The target, a HIT domain-containing protein from an Actinomycetes bacterium: MPDECLFCKLVREGEHVGKTDGFVAIRDANPKAETHLLVLPERHVDTFRDVAAFPPHEAKRMLDFVAETARDAGLSDYRVVVNVGERAGQTIFHLHWHVLGGRVSGMPV

The starting binder, a nanobody: EVQLVESGGGLVQAGESLRLSCAASGSIAGANFVGWYRQPPGKQREGVAAIYPFDILDYAESVKGRFAISKANAKNTVYLQMNSLRPEDTAVYYCKVVIGRARYWGQGTQVTVSS

Backbone model:
Amino acid sequence: MPDECLFCKLVREGEHVGKTDGFVAIRDANPKAETHLLVLPERHVDTFRDVAAFPPHEAKRMLDFVAETARDAGLSDYRVVVNVGERAGQTIFHLHWHVLGGRVSGMPV
Amino acid sequence: EVQLVESGGGLVQAGESLRLSCAASGSIAGANFVGWYRQPPGKQREGVAAIYPFDILDYAESVKGRFAISKANAKNTVYLQMNSLRPEDTAVYYCKVVIGRARYWGQGTQVTVSS
């Protein structure tokens, strides 16, 4: 069944490069760097404005997983970006963290 | 506000084809989601086909290979090509468009497939 949210679909049935309890890491379909990964919660949360929806232990796990995802991808130096809202470049309204490493091409996300 | 109007439904024989259209009153070029849903008689509404950002397509398993969703941004129109129709495809078909956080539905068009 098609989901309204692409990221909800990818959490459920997509290819993951990493996973922890409540969170997954996937490759960005349109990479802006040599390594461009997305970390996102399994549950649908629209934006970073809504992070209060996570209990403290889940919020900590999310942050730890972002760092772990970069480490597991072999990145020593990288950028972590969250776009908040359409005018800031958020296209898909499901909270996701960009992890960008290596040579960055074009405009960072 | 965007209004959506479906057309192209009707009564057809099994094995035949229909093409549904969904005309939008405004631009759909920036849509986060464009899709078709259907409600079979006495059943809940179910998703049929979707276009996500970056033209990523998805289909319900029951229609894969038979149905094709497309859109024409210049005409603000969404299409559903339905080939090899079966009696179980009988339903009211609805289009849905999501722009930002706003959700828009059409009124529905009836498709009836007789055996």
């Amino acid at each position: 069944m098609p989901d309204e949210c692409l990221f909800c679909k990818l959490v459920r049935e997509g290819e993951h490069v990493g996973k922890t309890d409540g969170f997954v890491a996937i490759r960005d379909a349109n990479p802006k760097a040599e390594t461009h990964l997305l970390v996102l919660p399994e549950r649908h949360v629209d934006t970073f404005r809504d992070v209060a929806a996570f209990p403290p232990h889940e919020a900590k796990r999310m942050l730890d997983f972002v760092a772990e995802t970069a480490r597991d991808a072999g990145l020593s130096d990288y950028r972590v970006v969250v776009n908040v809202g359409e005018r800031a470049g958020q296209t898909i309204f499901h909270l996701h963290w960009h992890v960008l490493g290596g040579r960055v091409s074009g405009m960072p996300v | 506000e965007v209004q959506l109007v479906e057309s192209g439904g009707g009564l057809v024989q099994a094995g035949e084809s229909l093409r549904l259209s969904c005309a939008a009153s405004g631009s759909i070029a920036g849509a986060n989601f464009v899709g078709w849903y259907r409600q079979p008689p006495g059943k809940q509404r179910e998703g049929v086909a979707a276009i996500y950002p970056f033209d990523i397509l998805d289909y319900a398993e029951s229609v894969k290979g038979r149905f094709a969703i497309s859109k024409a941004n210049a005409k603000n129109t969404v299409y559903l090509q339905m080939n090899s129709l079966r009696p179980e495809d009988t339903a009211v078909y609805y289009c849905k468009v999501v722009i930002g956080r706003a959700r828009y539905w059409g009124q529905g068009t009836q498709v009836t497939v007789s055996s």

The site combines the target's N-terminal stretch, including the acidic Asp3 and Glu4, with loops carrying Asp46, Thr91 and Ile92. All three nanobody CDR loops make contact, and residues are numbered sequentially along each chain. Every structure and binding outcome here is computed, not measured.

We begin with Asp58→Tyr + Val98→Thr. The binder's Asp58, in CDR2, rests against target Lys9, and Val98, in CDR3, against target Glu4. This design is predicted to bind more weakly than the start. It has no reliable docked arrangement, so neither replacement can be singled out.

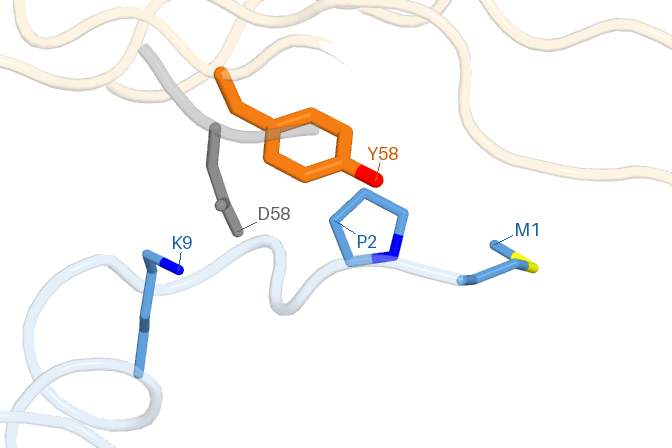
Asp58→Tyr near target Met1, Pro2 and Lys9, with the old side chain gray, the new one orange and target residues blue. Each close-up shows one of several predicted models, with close polar atoms joined by dashes; only those that persist from model to model count as bonds in the text.

Next is Asp58→Tyr alone, removing the acid beside target Lys9. The predicted call is worse. Its placement is uncertain, but losing a negative charge near a lysine is a plausible cost.

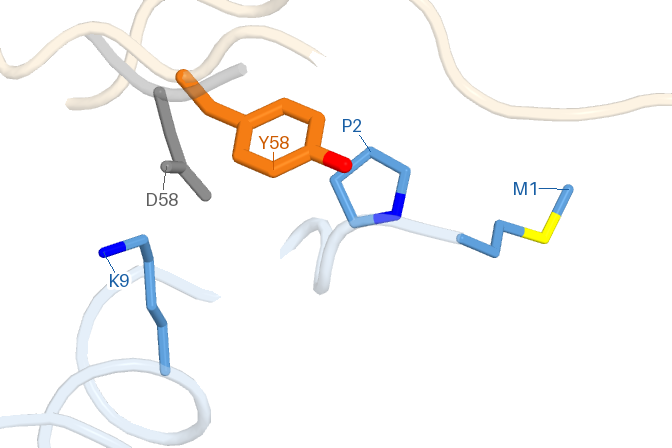
Asp58→Tyr with target Met1, Pro2 and Lys9.

Phe33→Met changes a CDR1 ring that lies against target Glu4. Relative to the start, it is predicted to bind worse. No dependable complex emerges, though a flexible methionine may support Glu4 less well than a flat ring.

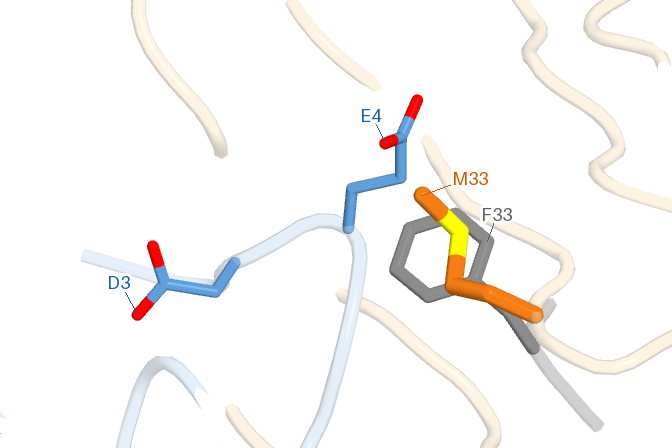
Phe33→Met beside target Asp3 and Glu4.

Asn32→Gln + Phe33→Tyr alters that same ring and its neighbor, which hydrogen-bonds to the backbone of target Thr91. With both in, the binder is predicted to become far tighter. Gln32 leans on target Ile92 and bonds to the Phe93 backbone, while Tyr33 covers both Asp3 and Glu4. Binder Asp58 also reaches target Pro2, though Ile56 slips off target Leu6. Glutamine's longer reach and tyrosine's hydroxyl could each help. This is now the best design so far.

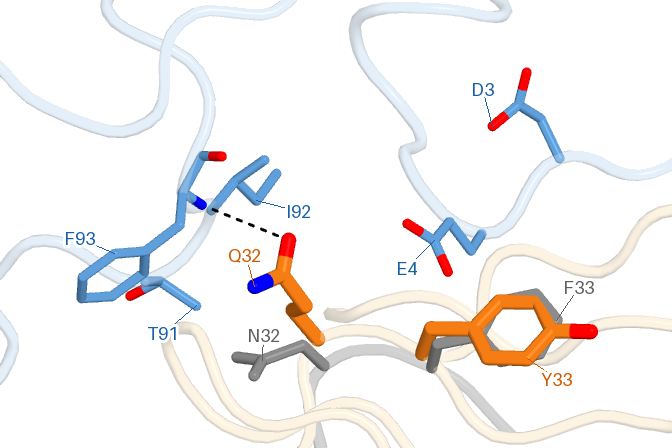
Asn32→Gln + Phe33→Tyr among target Asp3, Glu4, Thr91, Ile92 and Phe93.

Asp58→Tyr is tried on this new background, where the aspartate touches target Pro2 and forms a salt bridge with Lys9. In a word, the prediction is worse. Tyr58 keeps only Pro2. Binder Tyr37 and Tyr52 pick up contacts while Tyr33 and Arg103 shed some, and the net gain apparently fails to cover the lost charge pair.

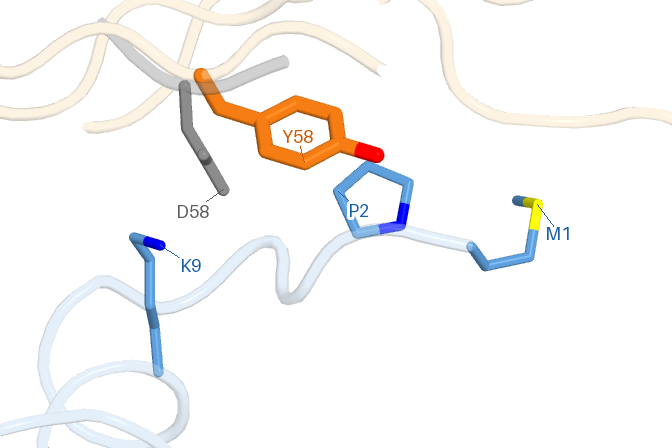
Asp58→Tyr alongside target Met1, Pro2 and Lys9.

Now consider Tyr52→Trp + Pro53→Leu + Ile56→Met + Lys96→Asn. Tyr52 hydrogen-bonds to the target's Asp3 backbone and lies against Leu6, Pro53 meets Ile92, Ile56 grazes Leu6, and Lys96 pairs with Glu4. Modelled binding is far weaker than for the best design so far. No convincing fit appears, perhaps because both a hydrogen-bonding hydroxyl and a salt bridge are gone.

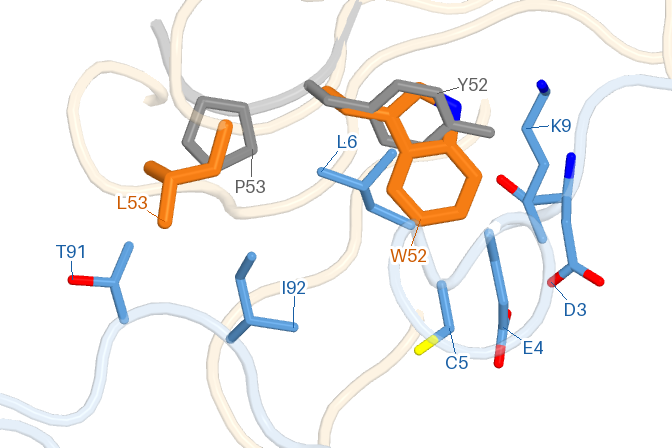
Tyr52→Trp + Pro53→Leu laid onto the earlier design's pose, near target Asp3, Leu6, Lys9 and Ile92.

In Tyr33→Ile + Tyr52→Ala + Phe54→Leu + Val98→Ala, the tyrosines cover the target's Asp3, Glu4 and Leu6, Phe54 touches Asn30, and Val98 brushes Glu4. The computed verdict is far worse. The binder finds no settled position, and shrinking all four side chains probably removes too much contact surface.

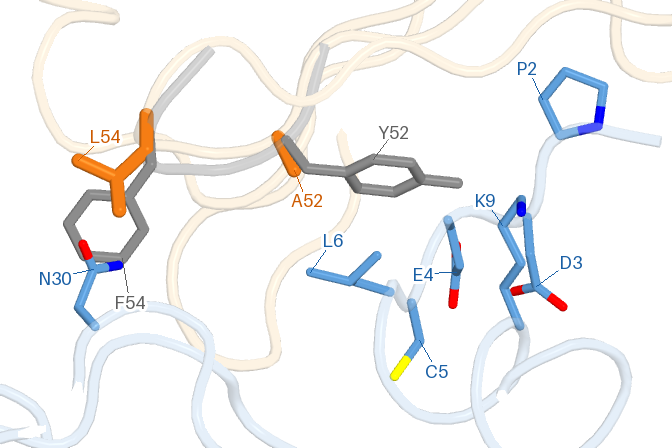
Tyr52→Ala + Phe54→Leu laid onto the earlier design's pose, near target Asp3, Leu6 and Asn30.

Tyr33→His + Tyr52→Phe + Gly100→Ile + Arg103→Lys changes the same tyrosines, a glycine skimming target Phe93, and an arginine salt-bridged to target Glu4. Against the best design so far, it is expected to bind much worse. The docking is unresolved, but Phe52 has no hydroxyl to offer the Asp3 backbone, and isoleucine could strain a loop built around glycine.

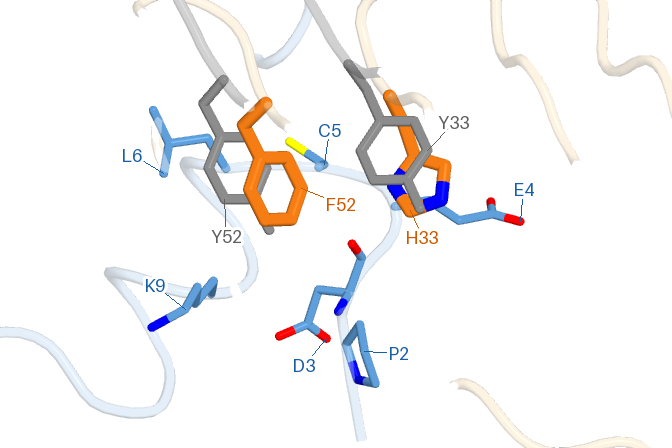
Tyr52→Phe + Tyr33→His by target Asp3, Glu4, Leu6 and Lys9.

Tyr33→Ala + Gly100→Ser replaces the ring over target Asp3 and Glu4 and the glycine near Phe93. Once these are introduced, expected binding becomes far weaker. There is no trustworthy structure, though alanine would leave most of the ring's space empty.

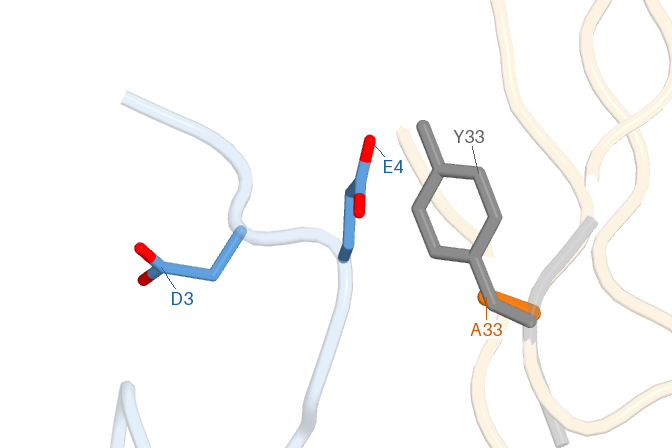
Tyr33→Ala next to target Asp3 and Glu4.

Gln32→Thr + Asp58→Tyr involves the binder's links to the target's Ile92 and Phe93 at one end, and Pro2 and Lys9 at the other. The prediction sums up as far worse. Thr32 only brushes target Glu4 and Thr91, and Tyr58 retains just Pro2. The drop is larger than with Tyr58 alone, suggesting that threonine is too short to do glutamine's job.

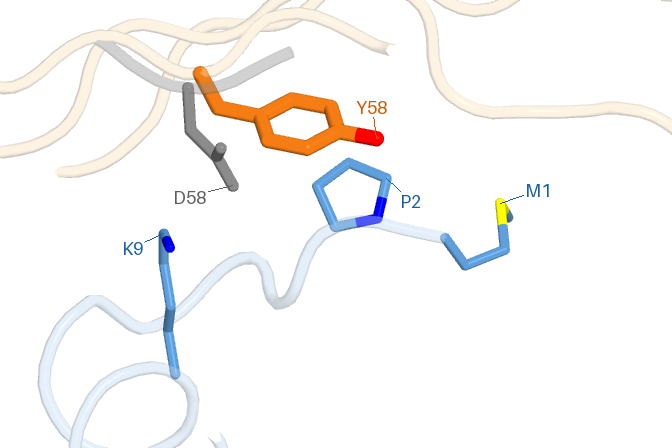
Asp58→Tyr shown with target Met1, Pro2 and Lys9.

Tyr33→Arg + Arg103→Leu changes two binder residues that flank target Glu4, one by contact and one by salt bridge. This design is predicted to bind far more weakly than the best design so far. Its position is unclear, but moving the positive charge to 33 seemingly cannot make up for losing both ring and bridge.

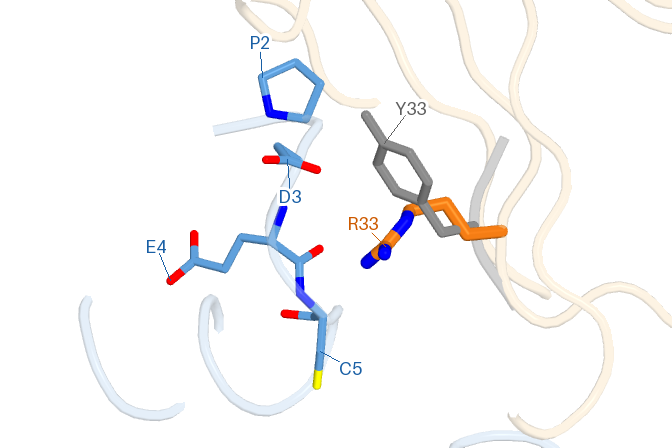
Tyr33→Arg near target Pro2, Asp3, Glu4 and Cys5.

Tyr59→Ser + Gly100→Arg works at the rim, where the old residues only graze target Pro2 and Phe93. The modelled call is worse. Ser59 stays marginal, and Arg100 just reaches target Glu86 without a salt bridge. Binder Gln32 loses its backbone bond, Asp58 leaves Pro2, and Phe54 shifts from target Asn30 to Thr91, so rim changes may disturb more central contacts.

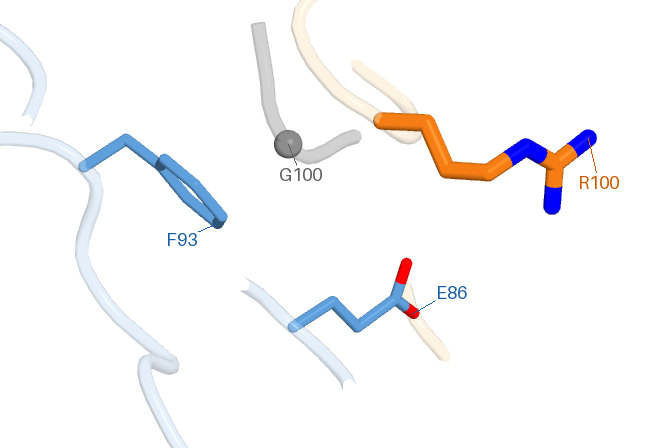
Gly100→Arg with target Glu86 and Phe93.

Tyr33→Asp + Tyr52→Arg + Asp58→Glu + Arg101→Thr alters three residues along the target's N-terminal stretch, plus an arginine that touches target Phe93 and bridges to Asp46 and Asp50. Compared with the best design so far, its computed binding is far worse. No firm arrangement is found. Asp33 would face two target acids, and Thr101 cannot form salt bridges.

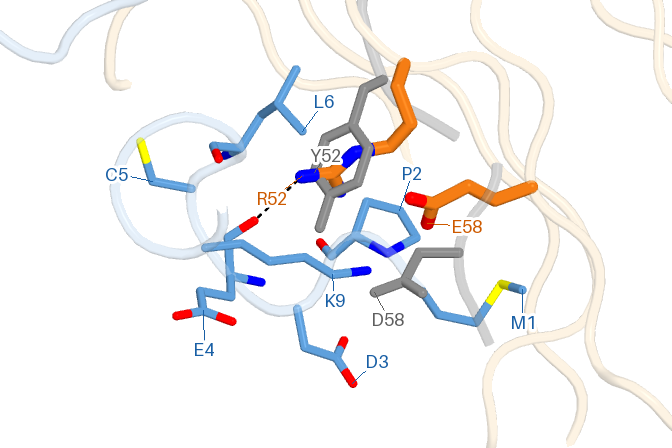
Tyr52→Arg + Asp58→Glu around target Pro2, Asp3, Leu6 and Lys9.

Gln32→Asp + Tyr52→Val + Phe54→Met + Asp58→Met replaces the partners of the target's Phe93, Asp3, Asn30 and Lys9, respectively. With these in place, the binder is expected to be much weaker. It lacks a credible placement, plausibly because both backbone hydrogen bonds and a salt bridge are at risk together.

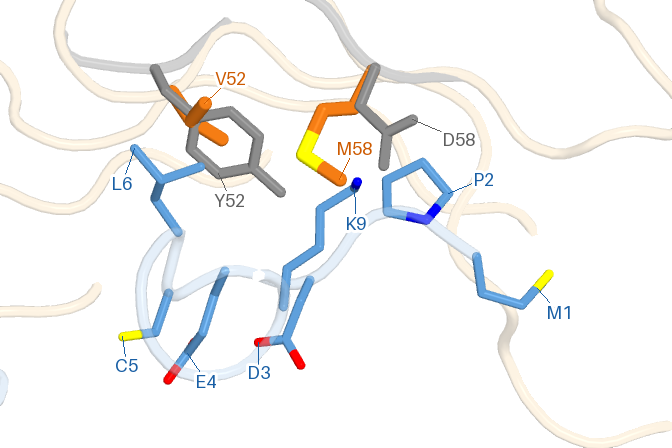
Tyr52→Val + Asp58→Met laid onto the earlier design's pose, near target Pro2, Asp3, Leu6 and Lys9.

Val98→Ile adds one carbon to a side chain that now only brushes target Glu4. My one-word summary of the prediction is better. Ile98 sits properly against Glu4, probably filling a small gap. Binder Tyr37, in the framework, gains a hydrogen bond to Glu4, Tyr52 reaches target Lys9 and Phe54 reaches Ala29, although Tyr33 and Arg103 each lose a contact. Ile98 is carried forward.

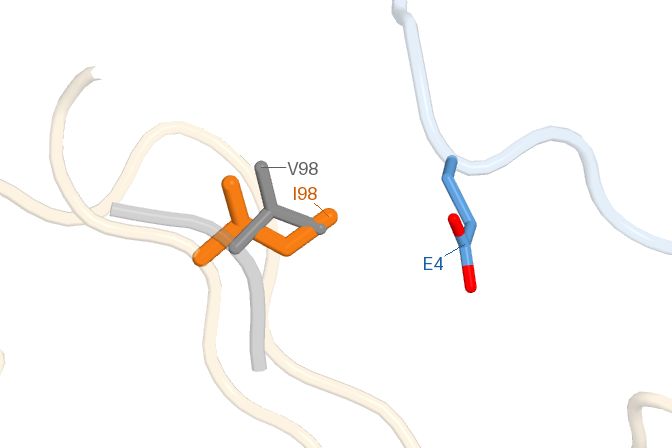
Val98→Ile beside target Glu4.

Next comes Tyr52→Trp + Asp58→Phe + Tyr59→Leu + Arg101→His. The first three line the target from Pro2 to Lys9, and Arg101 pairs with target Asp46. Predicted binding is far weaker than for the best design so far. The complex is poorly defined, and the loss of two salt bridges and the Tyr52 hydroxyl may be why.

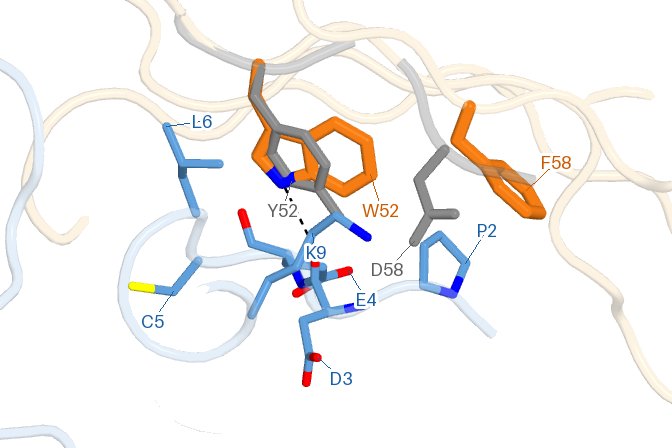
Tyr52→Trp + Asp58→Phe near target Pro2, Asp3, Leu6 and Lys9.

In Gly30→Glu + Pro53→Ser + Asp58→Asn + Arg101→Asp, the old residues respectively skim target Thr91, touch Ile92, and bridge to Lys9 and Asp46. The computed call is far worse. No clear binding mode emerges, but Asp101 would turn attraction to Asp46 into repulsion.

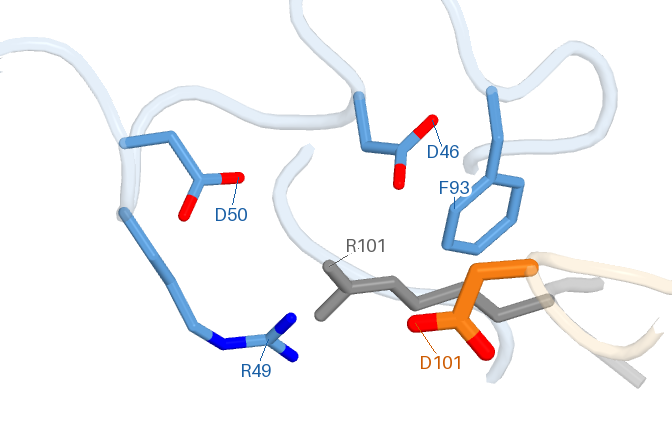
Arg101→Asp facing target Asp46, Arg49, Asp50 and Phe93.

Then there is Tyr33→Phe + Phe54→Trp + Asp58→Tyr + Arg103→Lys. Tyr33 lies on target Glu4, Phe54 touches Ala29 and Asn30, Asp58 meets Pro2 and bridges to Lys9, and Arg103 grazes Glu4. Relative to the best design so far, this is predicted to bind better. Trp54 settles among target Leu6, Phe7, Leu10, Asp28, Ala29 and Leu38, a largely hydrophobic pocket suited to its broad ring. Lys103 forms a salt bridge with Glu4, Phe33 stays on Glu4, and Tyr58 keeps only Pro2. Burying tryptophan may offset the lost Lys9 bridge, but no design isolates its contribution. All four replacements are kept.

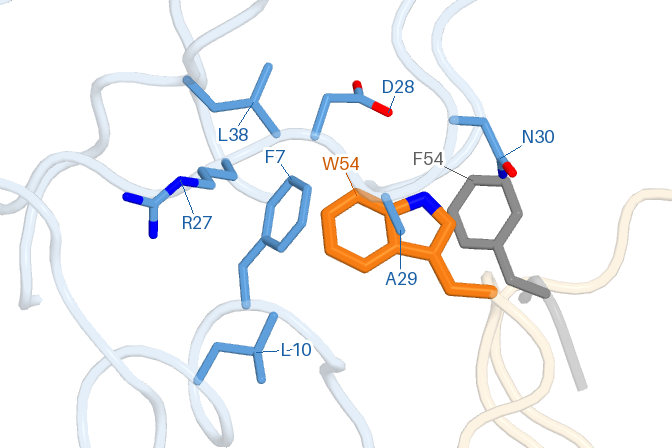
Phe54→Trp among target Phe7, Leu10, Asp28, Ala29 and Leu38.

That design is the overall best, with a confidently modelled interface and far stronger predicted binding than the start. It carries Asn32→Gln + Phe54→Trp + Asp58→Tyr + Val98→Ile + Arg103→Lys, with position 33 back to phenylalanine.

Its sequence: EVQLVESGGGLVQAGESLRLSCAASGSIAGAQFVGWYRQPPGKQREGVAAIYPWDILYYAESVKGRFAISKANAKNTVYLQMNSLRPEDTAVYYCKVIIGRAKYWGQGTQVTVSS

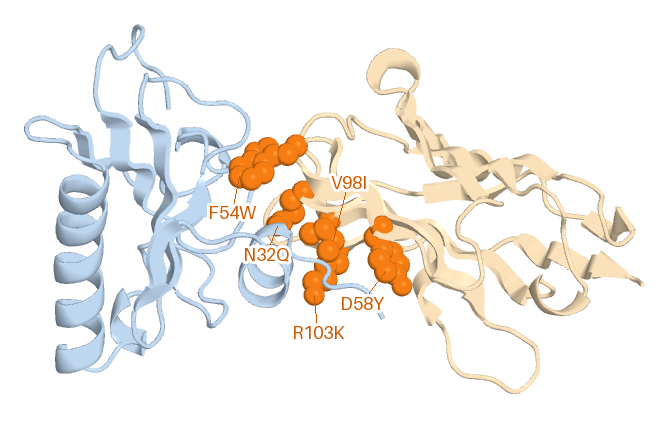
The whole final complex, with the target pale blue, the binder pale orange and side chains that differ from the start as orange spheres.

So what does this target want? The predictions favor surrounding its Glu4 with a phenylalanine or tyrosine at binder position 33, isoleucine at 98, a hydrogen bond from Tyr37, and positive charges at 96 and 103. They favor Gln32 and Tyr52 for hydrogen bonds to the target backbone, Pro53 against target Leu6 and Ile92, and Arg101 opposite target Asp46. At 54, they point toward a large aromatic that fills the pocket by target Phe7, Leu10 and Leu38.

Position 58 depends on context. Aspartate beside target Lys9 is favored in the single comparisons, and tyrosine comes out ahead only in the combination that includes Trp54. The predictions argue against small, flexible or charged side chains at 33, shortening 32, replacing Tyr52 or Gly100, and removing the positive charges facing target acids. Most of those warnings come from combined replacements, so they are less certain for any one position.